The target is a bacterial protein with a rubredoxin-like domain, and the sequence here may be only part of it. Its site spans strands, loops and a helix, mixing hydrophobic side chains with charged ones.

Target: MDNKFRCKVCGYNYGDYVWGEDGKTPSFEICPCCGTTFGHEDVTIEGIQKKRRDWISGGGKWFVEKERPSNWTMEKQLNEAGIEI

Starting antibody Fv: VH: QVQLKESGPGLVQPSQTLSLTCTVSGFSLEDYPLNWVRQATGRGLEWMGGVGLLDYTSYNSALKSRLTITRDTSKSQVFLKMHSLQSEDTATYYCARLVFGGSASEDEFDAWGQGTTVTVSS VL: DIQMTQSPASLSASLGETVTIECRASEDVRYLLAWYQQKPGKSPQLLIYNADDLFTGVPSRFSGSGSGTQYSLKINSLQSEDVASYFCQHNRGPPFTFGGGTKLELK

Here is the predicted structure of the unmutated complex.
């Protein structure tokens, strides 16, 4: 189940379309959580999986740390997005 | 070592088409978007456009109607073609790997070519 | 499109002074703001990304700050090699527009 507002890599709720309303038009905006550029690292399933592995192995660090919510955990976000690791 | 180098004509006539080539080394174009930025003498920097994975492109809206950016990843090259040149297109043209999210090593995601000066005769 | 307004356009300062350059975006850029230094005859070089993160090799006398639509570059203890033009740029999404630049000169 795709949520068109969620980063395909980390499940962050961007709050706006990351790949357009049609799901096919990349925004080229940047996920503040994992740093994925929508239209670059997330174009293929293999790219998504590689970026996700790298992000998790790095401890789920935020690309823009100031955007991290105070109660945030990686596990809660992945679970809310339906992402199995 | 990451390197980018612009090449093309230094002098062109009005209404002609500009063709520039950026040749890169030290990284794969399949891993990084590449951008063109220009700067008229004594003026600010103007982002022109870029090309990335699967040849997705984005363009400055003011230039979009006359600008095409393409690439050949097997040759490690990115191309700029801009038609209907006018004197205000006189500038130094840079190719650049600009600040880009998602890198595991943020220390290496910025690199610029030396620039190539293009004069559009009046 | 997000417009970037930079001030001042030019600035004269003495060695050892602290200077501040301002950058305003027409829309929230969510800390996705970079600063570049360009010395005469050279390509721009990245100083700061994500509003306040120093790029590799940049002296610690440079610092960035800000949020939302308002960002600043500060140069503490100005050195002669800091004479250059400075540009901000947002990278929230295309077009990746630059500010108009600030030319820094020594008094």
């Amino acid at each position: 189940m795709d949520n068109k507002f969620r980063c395909k890599v980390c499940g962050y709720n961007y709050g706006d379309y990351v790949w357009g309303e049609d799901g096919k038009t990349p925004s080229f905006e940047i996920c503040p959580c994992c740093g994925t550029t929508f239209g670059h690292e997330d174009v293929t399933i293999e790219g998504i999986q590689k970026k996700r592995r790298d992000w998790i192995s790095g401890g789920g660090k935020w690309f823009v740390e100031k955007e991290r919510p105070s109660n945030w955990t990686m596990e809660k976000q992945l679970n809310e997005a339906g992402i199995e690791i | 070592q990451v390197q980018l180098k612009e090449s093309g004509p230094g002098l062109v006539q009005p209404s002609q088409t500009l063709s520039l080539t950026c040749t890169v080394s030290g990284f794969s174009l399949e891993d990084y978007p590449l951008n063109w930025v220009r700067q008229a003498t004594g003026r600010g920097l103007e982002w022109m456009g870029g090309v990335g994975l699967l040849d997705y492109t984005s363009y400055n809206s003011a230039l979009k109607s006359r600008l095409t950016i393409t690439r050949d990843t097997s040759k490690s090259q990115v191309f700029l073609k801009m038609h209907s040149l006018q004197s205000e297109d006189t500038a130094t043209y840079y190719c650049a790997r600009l600040v880009f999210g998602g890198s595991a090593s943020e220390d290496e995601f910025d690199a610029w070519g030396q620039g190539t000066t293009v004069t559009v005769s009046s | 499109d997000i417009q970037m307004t930079q001030s001042p356009a030019s600035l004269s300062a003495s060695l050892g002074e602290t200077v501040t350059i301002e950058c305003r975006a027409s829309e929230d850029v969510r800390y996705l703001l970079a600063w570049y230094q360009q010395k005469p005859g050279k390509s721009p070089q990245l100083l700061i990304y994500n509003a306040d993160d120093l790029f590799t090799g940049v002296p610690s006398r440079f610092s960035g700050s800000g949020s939302g639509t308002q960002y600043s570059l500060k140069i503490n203890s100005l050195q002669s090699e800091d004479v250059a033009s400075y540009f901000c740029q947002h990278n929230r999404g295309p077009p990746f527009t630059f500010g108009g630049g600030t030319k820094l000169e020594l008094k």

H: and L: mark the antibody's heavy and light chains, each numbered sequentially; residues without a prefix are the target's. At first, the heavy chain lies against W19, F28, H40 and V43, and the light chain against F28, I30, F63, V64, K66 and E67. All structures and binding effects here are computed, not measured. Each variant is built on the best design so far, the parent sequence, and compared with it.

Q: H:F100 rests against E41, while L:N50 contacts F63 and hydrogen-bonds to its backbone. What does H:F100E + L:N50Y do?

A: Predicted affinity falls sharply, and no reliable pose emerges. A carboxylate beside E41 may be repelled, and tyrosine may be too large for the asparagine's place.

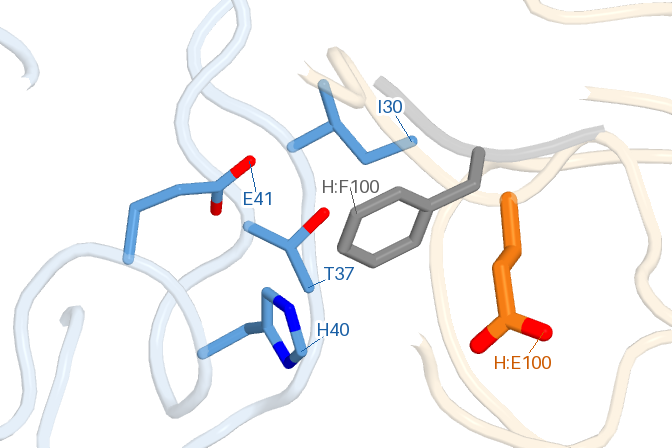
H:F100E overlaid on the parent's pose near I30, T37, H40 and E41, with the old side chain gray, the new orange and target residues blue. Only one of the repeated predictions is pictured each time, with dashes for its possible hydrogen bonds; the text counts only contacts that most of the models share.

Q: H:Y56 lies against W19, P26 and F28; L:R92 grazes Y14, F28, E29 and I30. How does H:Y56V + L:R92S fare?

A: It comes out far behind in the prediction, with no dependable placement. Valine probably cannot span the ring-rich patch that tyrosine covers, though losing arginine may also matter.

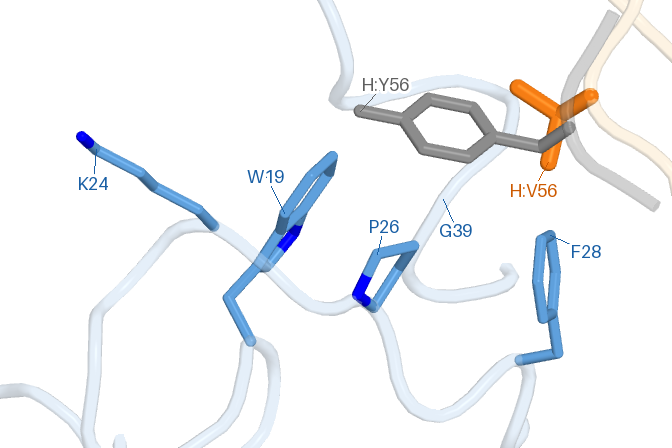
H:Y56V beside W19, P26 and F28.

Q: L:Y31 covers V64, K66 and E67, and L:P94 meets F28. What about L:Y31R + L:P94E?

A: The modelled interaction gets much weaker. The antibody docks differently, with L:R31 on F5 and L:E94 bonding backbone to backbone with K66. Charged replacements for two packing residues likely undermine the original arrangement.

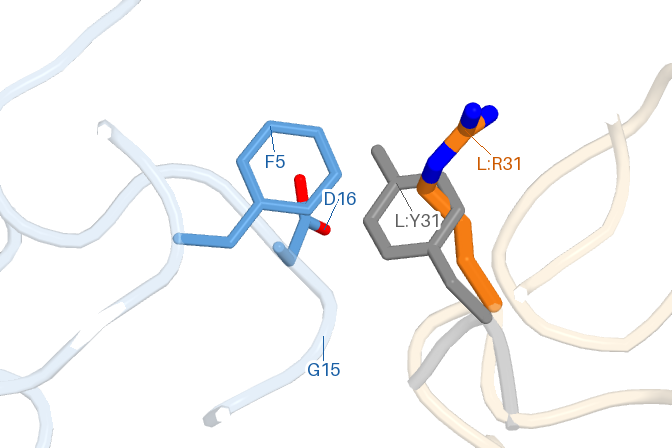
L:Y31R near F5, G15 and D16, with the parent overlaid on the new pose.

Q: H:P33 touches H40, and the H:G102 backbone hydrogen-bonds to G35 and K51. What follows from H:P33V + H:G102P?

A: Predicted affinity falls. H:V33 now meets F28, and H:P102 meets F63 without either hydrogen bond. Proline restricts the backbone and lacks an amide hydrogen, which may explain the loss.

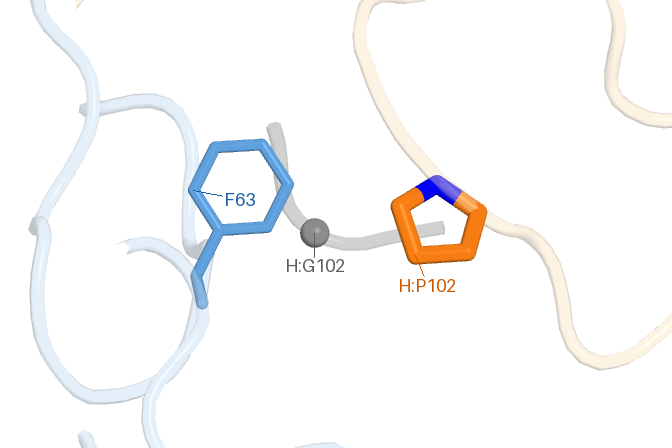
H:G102P near F63, with the parent overlaid on the new pose.

Q: H:F100 contacts E41, H:G101 skims residues including I30 and T37, and L:D52 forms a salt bridge with K66. Where does H:F100E + H:G101Y + L:D52E land?

A: Behind, in the prediction. The salt bridge survives, H:Y101 reaches H40 and H:E100 makes a backbone hydrogen bond to T37, but H:G102 loses G35. Extra charge and bulk may displace this loop.

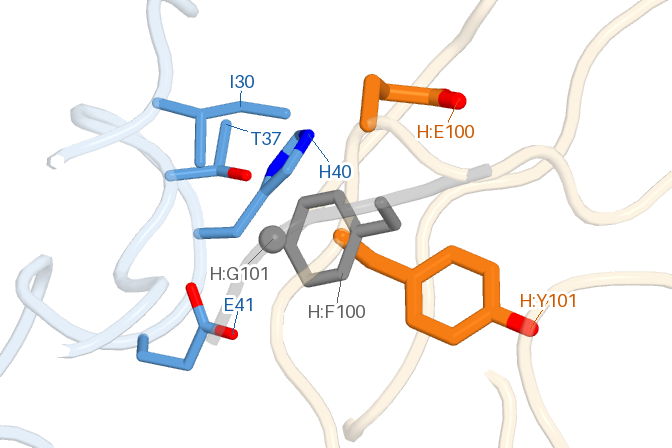
H:F100E + H:G101Y near I30, T37, H40 and E41, with the parent overlaid on the new pose.

Q: H:L53 sits against H40 and V43, and L:Y31 against V64, K66 and E67. What happens with H:L53A + L:Y31E?

A: The modelled interaction weakens. H:A53 keeps only V43, and L:E31 keeps K66 but lies close to E67. Like-charge repulsion and lost packing are plausible costs.

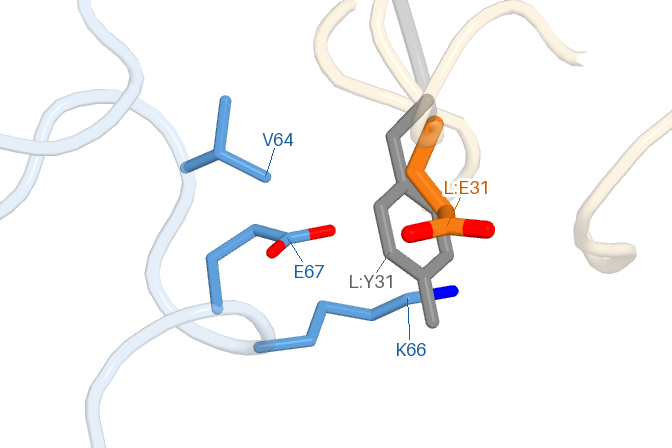
L:Y31E beside V64, K66 and E67.

Q: H:Y32 only brushes H40, whereas H:G102 bonds to G35 and K51. How does H:Y32R + H:G102F compare?

A: Predicted affinity drops. H:R32 remains peripheral, and H:F102 gives up both bonds for faint contact with G35 and F63. As with proline, the loop seems to prefer glycine here.

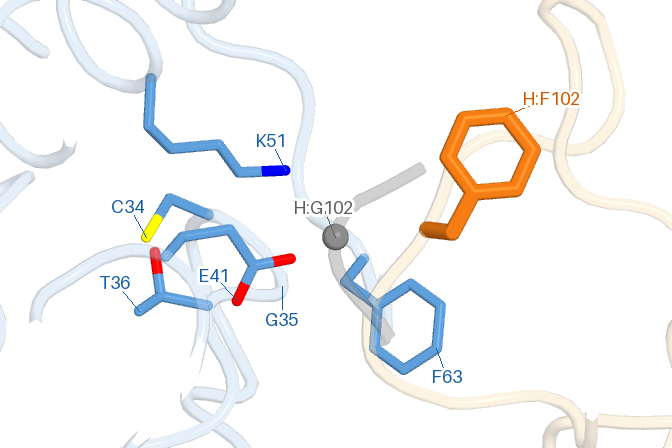
H:G102F near G35, K51 and F63.

Q: H:P33 touches H40, H:G52 has no lasting contact, and H:L53 touches H40 and V43. What does H:P33I + H:G52A + H:L53G bring?

A: The prediction is about level, so the parent sequence stays. H:I33 contacts T37 and H40, H:A52 contacts F28 and H40, and the H:G53 backbone bonds to H40. L:N91 replaces L:L32 against I30, while H:G102 loses G35. Gains and losses may cancel.

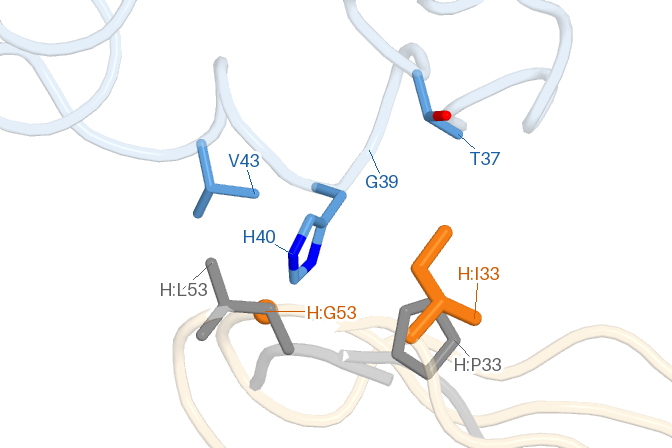
H:P33I + H:L53G near T37, H40 and V43.

Q: H:Y32 grazes H40, and L:R92 grazes Y14 and F28 through I30. What is the effect of H:Y32N + L:R92A?

A: Predicted affinity falls steeply, leaving no trustworthy pose. Such faint contacts hardly explain that. Both variants lacking L:R92 fare badly, so it may shape its loop or complement E29, but neither isolates it.

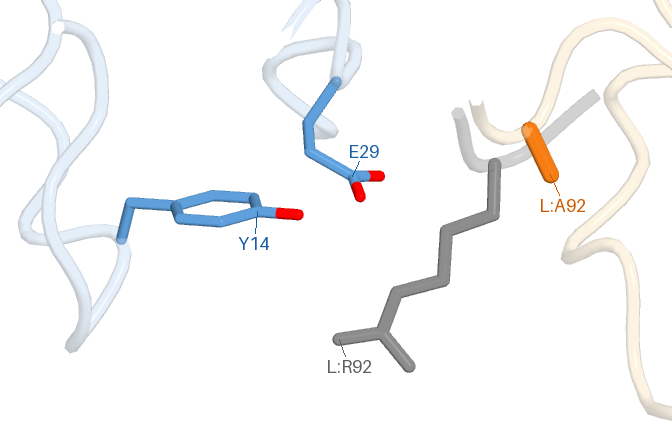
L:R92A beside Y14 and E29.

Q: H:Y32 skims H40, H:F100 meets E41, and L:Y31 spans V64, K66 and E67. What about H:Y32W + H:F100V + L:Y31L?

A: This variant comes out behind in the prediction. H:W32 adds no packing, H:V100 loses steady contact and L:L31 misses E67. L:R30 also loses its salt bridge to E67, and L:L32 leaves F63. The smaller aliphatic side chains apparently lack the rings' reach.

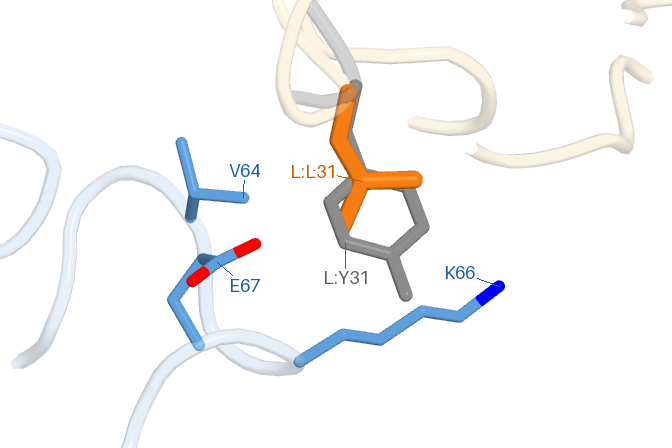
L:Y31L beside V64, K66 and E67.

Q: H:P33 rests on H40, and H:A104 has no stable target contact. What follows from H:P33I + H:A104P?

A: Predicted affinity rises, making this the parent sequence. H:I33 touches both F28 and H40, and H:F100 gains I30, although H:L53 loses H40, H:G102 loses G35 and L:L32 loses I30. Isoleucine may fill space better while proline stiffens CDR-H3; their contributions cannot be separated.

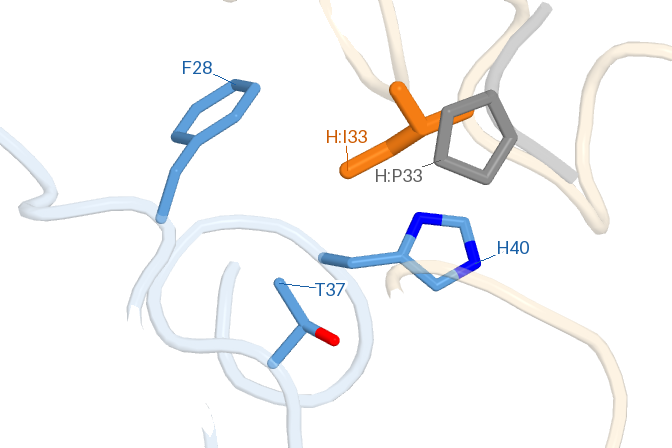
H:P33I among F28, T37 and H40.

Q: H:L53 now touches V43, L:D52 pairs with K66, and L:F96 brushes F28. How does H:L53G + L:D52H + L:F96Y fare?

A: The modelled interaction gets stronger, and all three edits carry forward. The H:G53 backbone bonds to H40, and L:Y96 to the backbone of F28. H:I33 gains T37 and H:L54 gains T44, while L:H52 merely leans on K66. The new hydrogen bonds and packing plausibly outweigh the lost salt bridge.

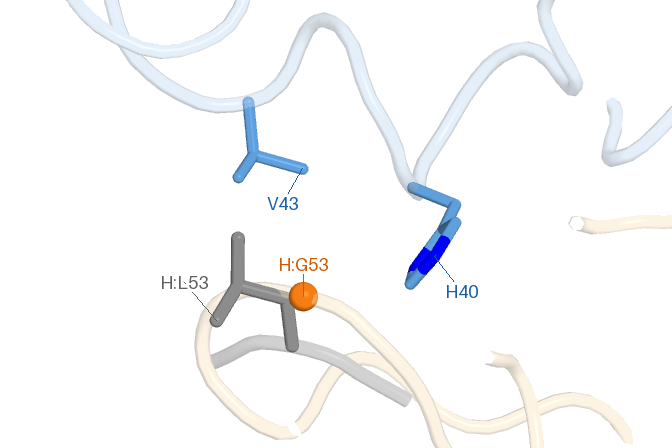
H:L53G beside H40 and V43.

Q: Neither H:L34 nor H:F109 steadily touches the target. What does H:L34M + H:F109Y do?

A: It finishes far behind in the prediction. Neither new residue holds the target; L:L32 gains F63 and V64, but H:G101 loses a backbone hydrogen bond to T37. The cause may be indirect, through the packing that supports the loops.

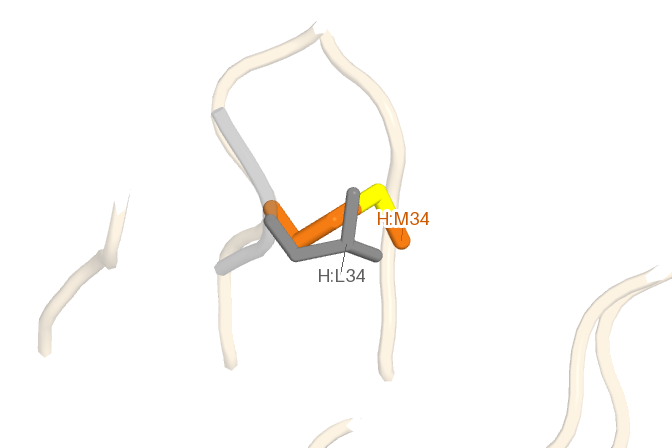
H:L34M, with no target residue close enough to draw.

Q: H:S58 contacts F28, H:S105 has no regular partner on the target, and L:H52 contacts K66. Where does H:S58A + H:S105N + L:H52D land?

A: Predicted affinity is essentially unchanged, and the edits are dropped. H:A58 keeps F28, H:N105 remains unengaged, and L:D52 restores the salt bridge. H:F109 gains F63 and L:L32 gains V64, so added contacts need not improve a prediction.

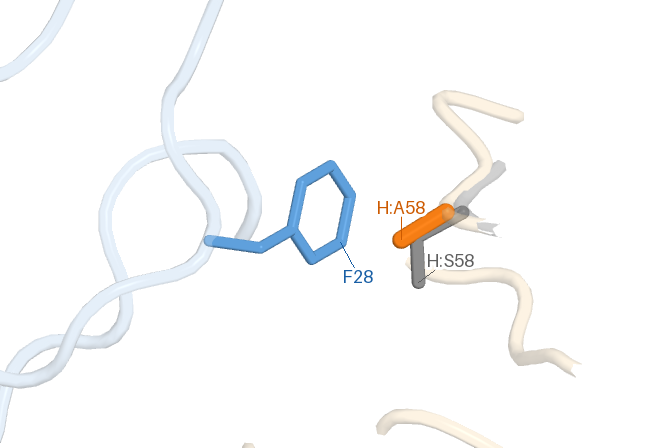
H:S58A beside F28.

Q: H:G52 lightly touches H40, as H:V99 does F63. What happens with H:G52A + H:V99N?

A: The modelled interaction gets weaker. H:A52 presses on F28 and H40, H:N99 skims I30 and F63, and L:L32 gains F63 and V64. However, H:I33 loses F28, H:F100 loses I30 and H:G101 loses its T37 bond. Alanine may compete with isoleucine for room, or asparagine may unsettle CDR-H3.

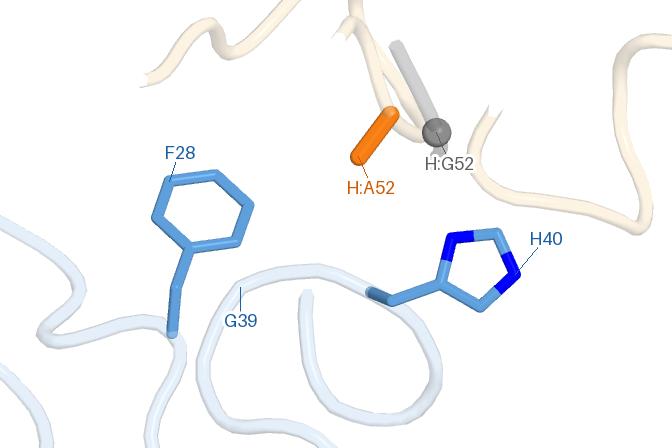
H:G52A near F28, G39 and H40.

Q: L:H52 lies against K66, and L:N91 just reaches I30. How does L:H52D + L:N91I compare?

A: It comes out ahead in the prediction and is kept. L:D52 regains the salt bridge, L:I91 settles against I30, and L:L32 gains F63 and V64. Since the earlier variant restoring aspartate only ties, hydrophobic packing on I30 likely contributes, though no variant tests it alone.

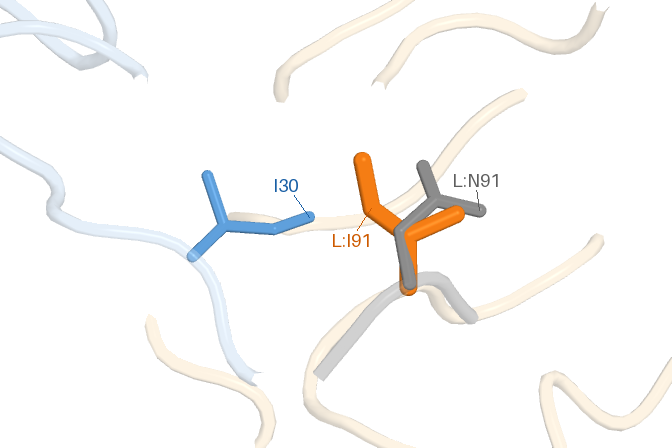
L:N91I beside I30.

This last variant is the best overall, with predicted affinity far above the start. It carries H:P33I + H:L53G + H:A104P + L:N91I + L:F96Y, with L:D52 restored.

Final sequence: VH: QVQLKESGPGLVQPSQTLSLTCTVSGFSLEDYILNWVRQATGRGLEWMGGVGGLDYTSYNSALKSRLTITRDTSKSQVFLKMHSLQSEDTATYYCARLVFGGSPSEDEFDAWGQGTTVTVSS VL: DIQMTQSPASLSASLGETVTIECRASEDVRYLLAWYQQKPGKSPQLLIYNADDLFTGVPSRFSGSGSGTQYSLKINSLQSEDVASYFCQHIRGPPYTFGGGTKLELK

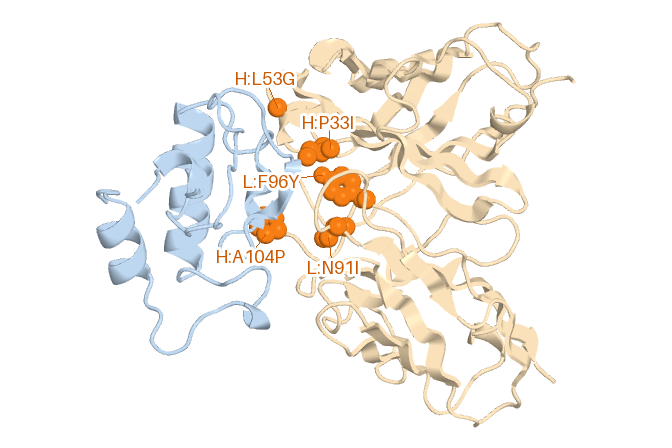
The final complex, with the target pale blue, the antibody pale orange and side chains that differ from the start as orange spheres.

So what does this target want? The predictions favor hydrophobic packing around F28 and I30: aromatic H:Y56 across W19, P26 and F28, H:I33 and L:P94 on F28, and H:F100 and L:I91 on I30. L:Y96 adds a hydroxyl for the F28 backbone. Near H40 and T37 they favor backbone hydrogen bonds, made by H:D31, H:G53 and H:G101. From F63 to E67, the preferred set is aromatic L:Y31, hydrophobic L:L32 and hydrogen-bonding L:N50, with L:D52 opposite K66 and L:R30 opposite E67.

Because edits come in groups, the cautions are inferences too. The predictions discourage acids beside E41 or E67, shrinking the interface aromatics, and replacing H:G102 or L:R92. They also advise care at H:L34 and H:F109, where even conservative edits, made together, are costly.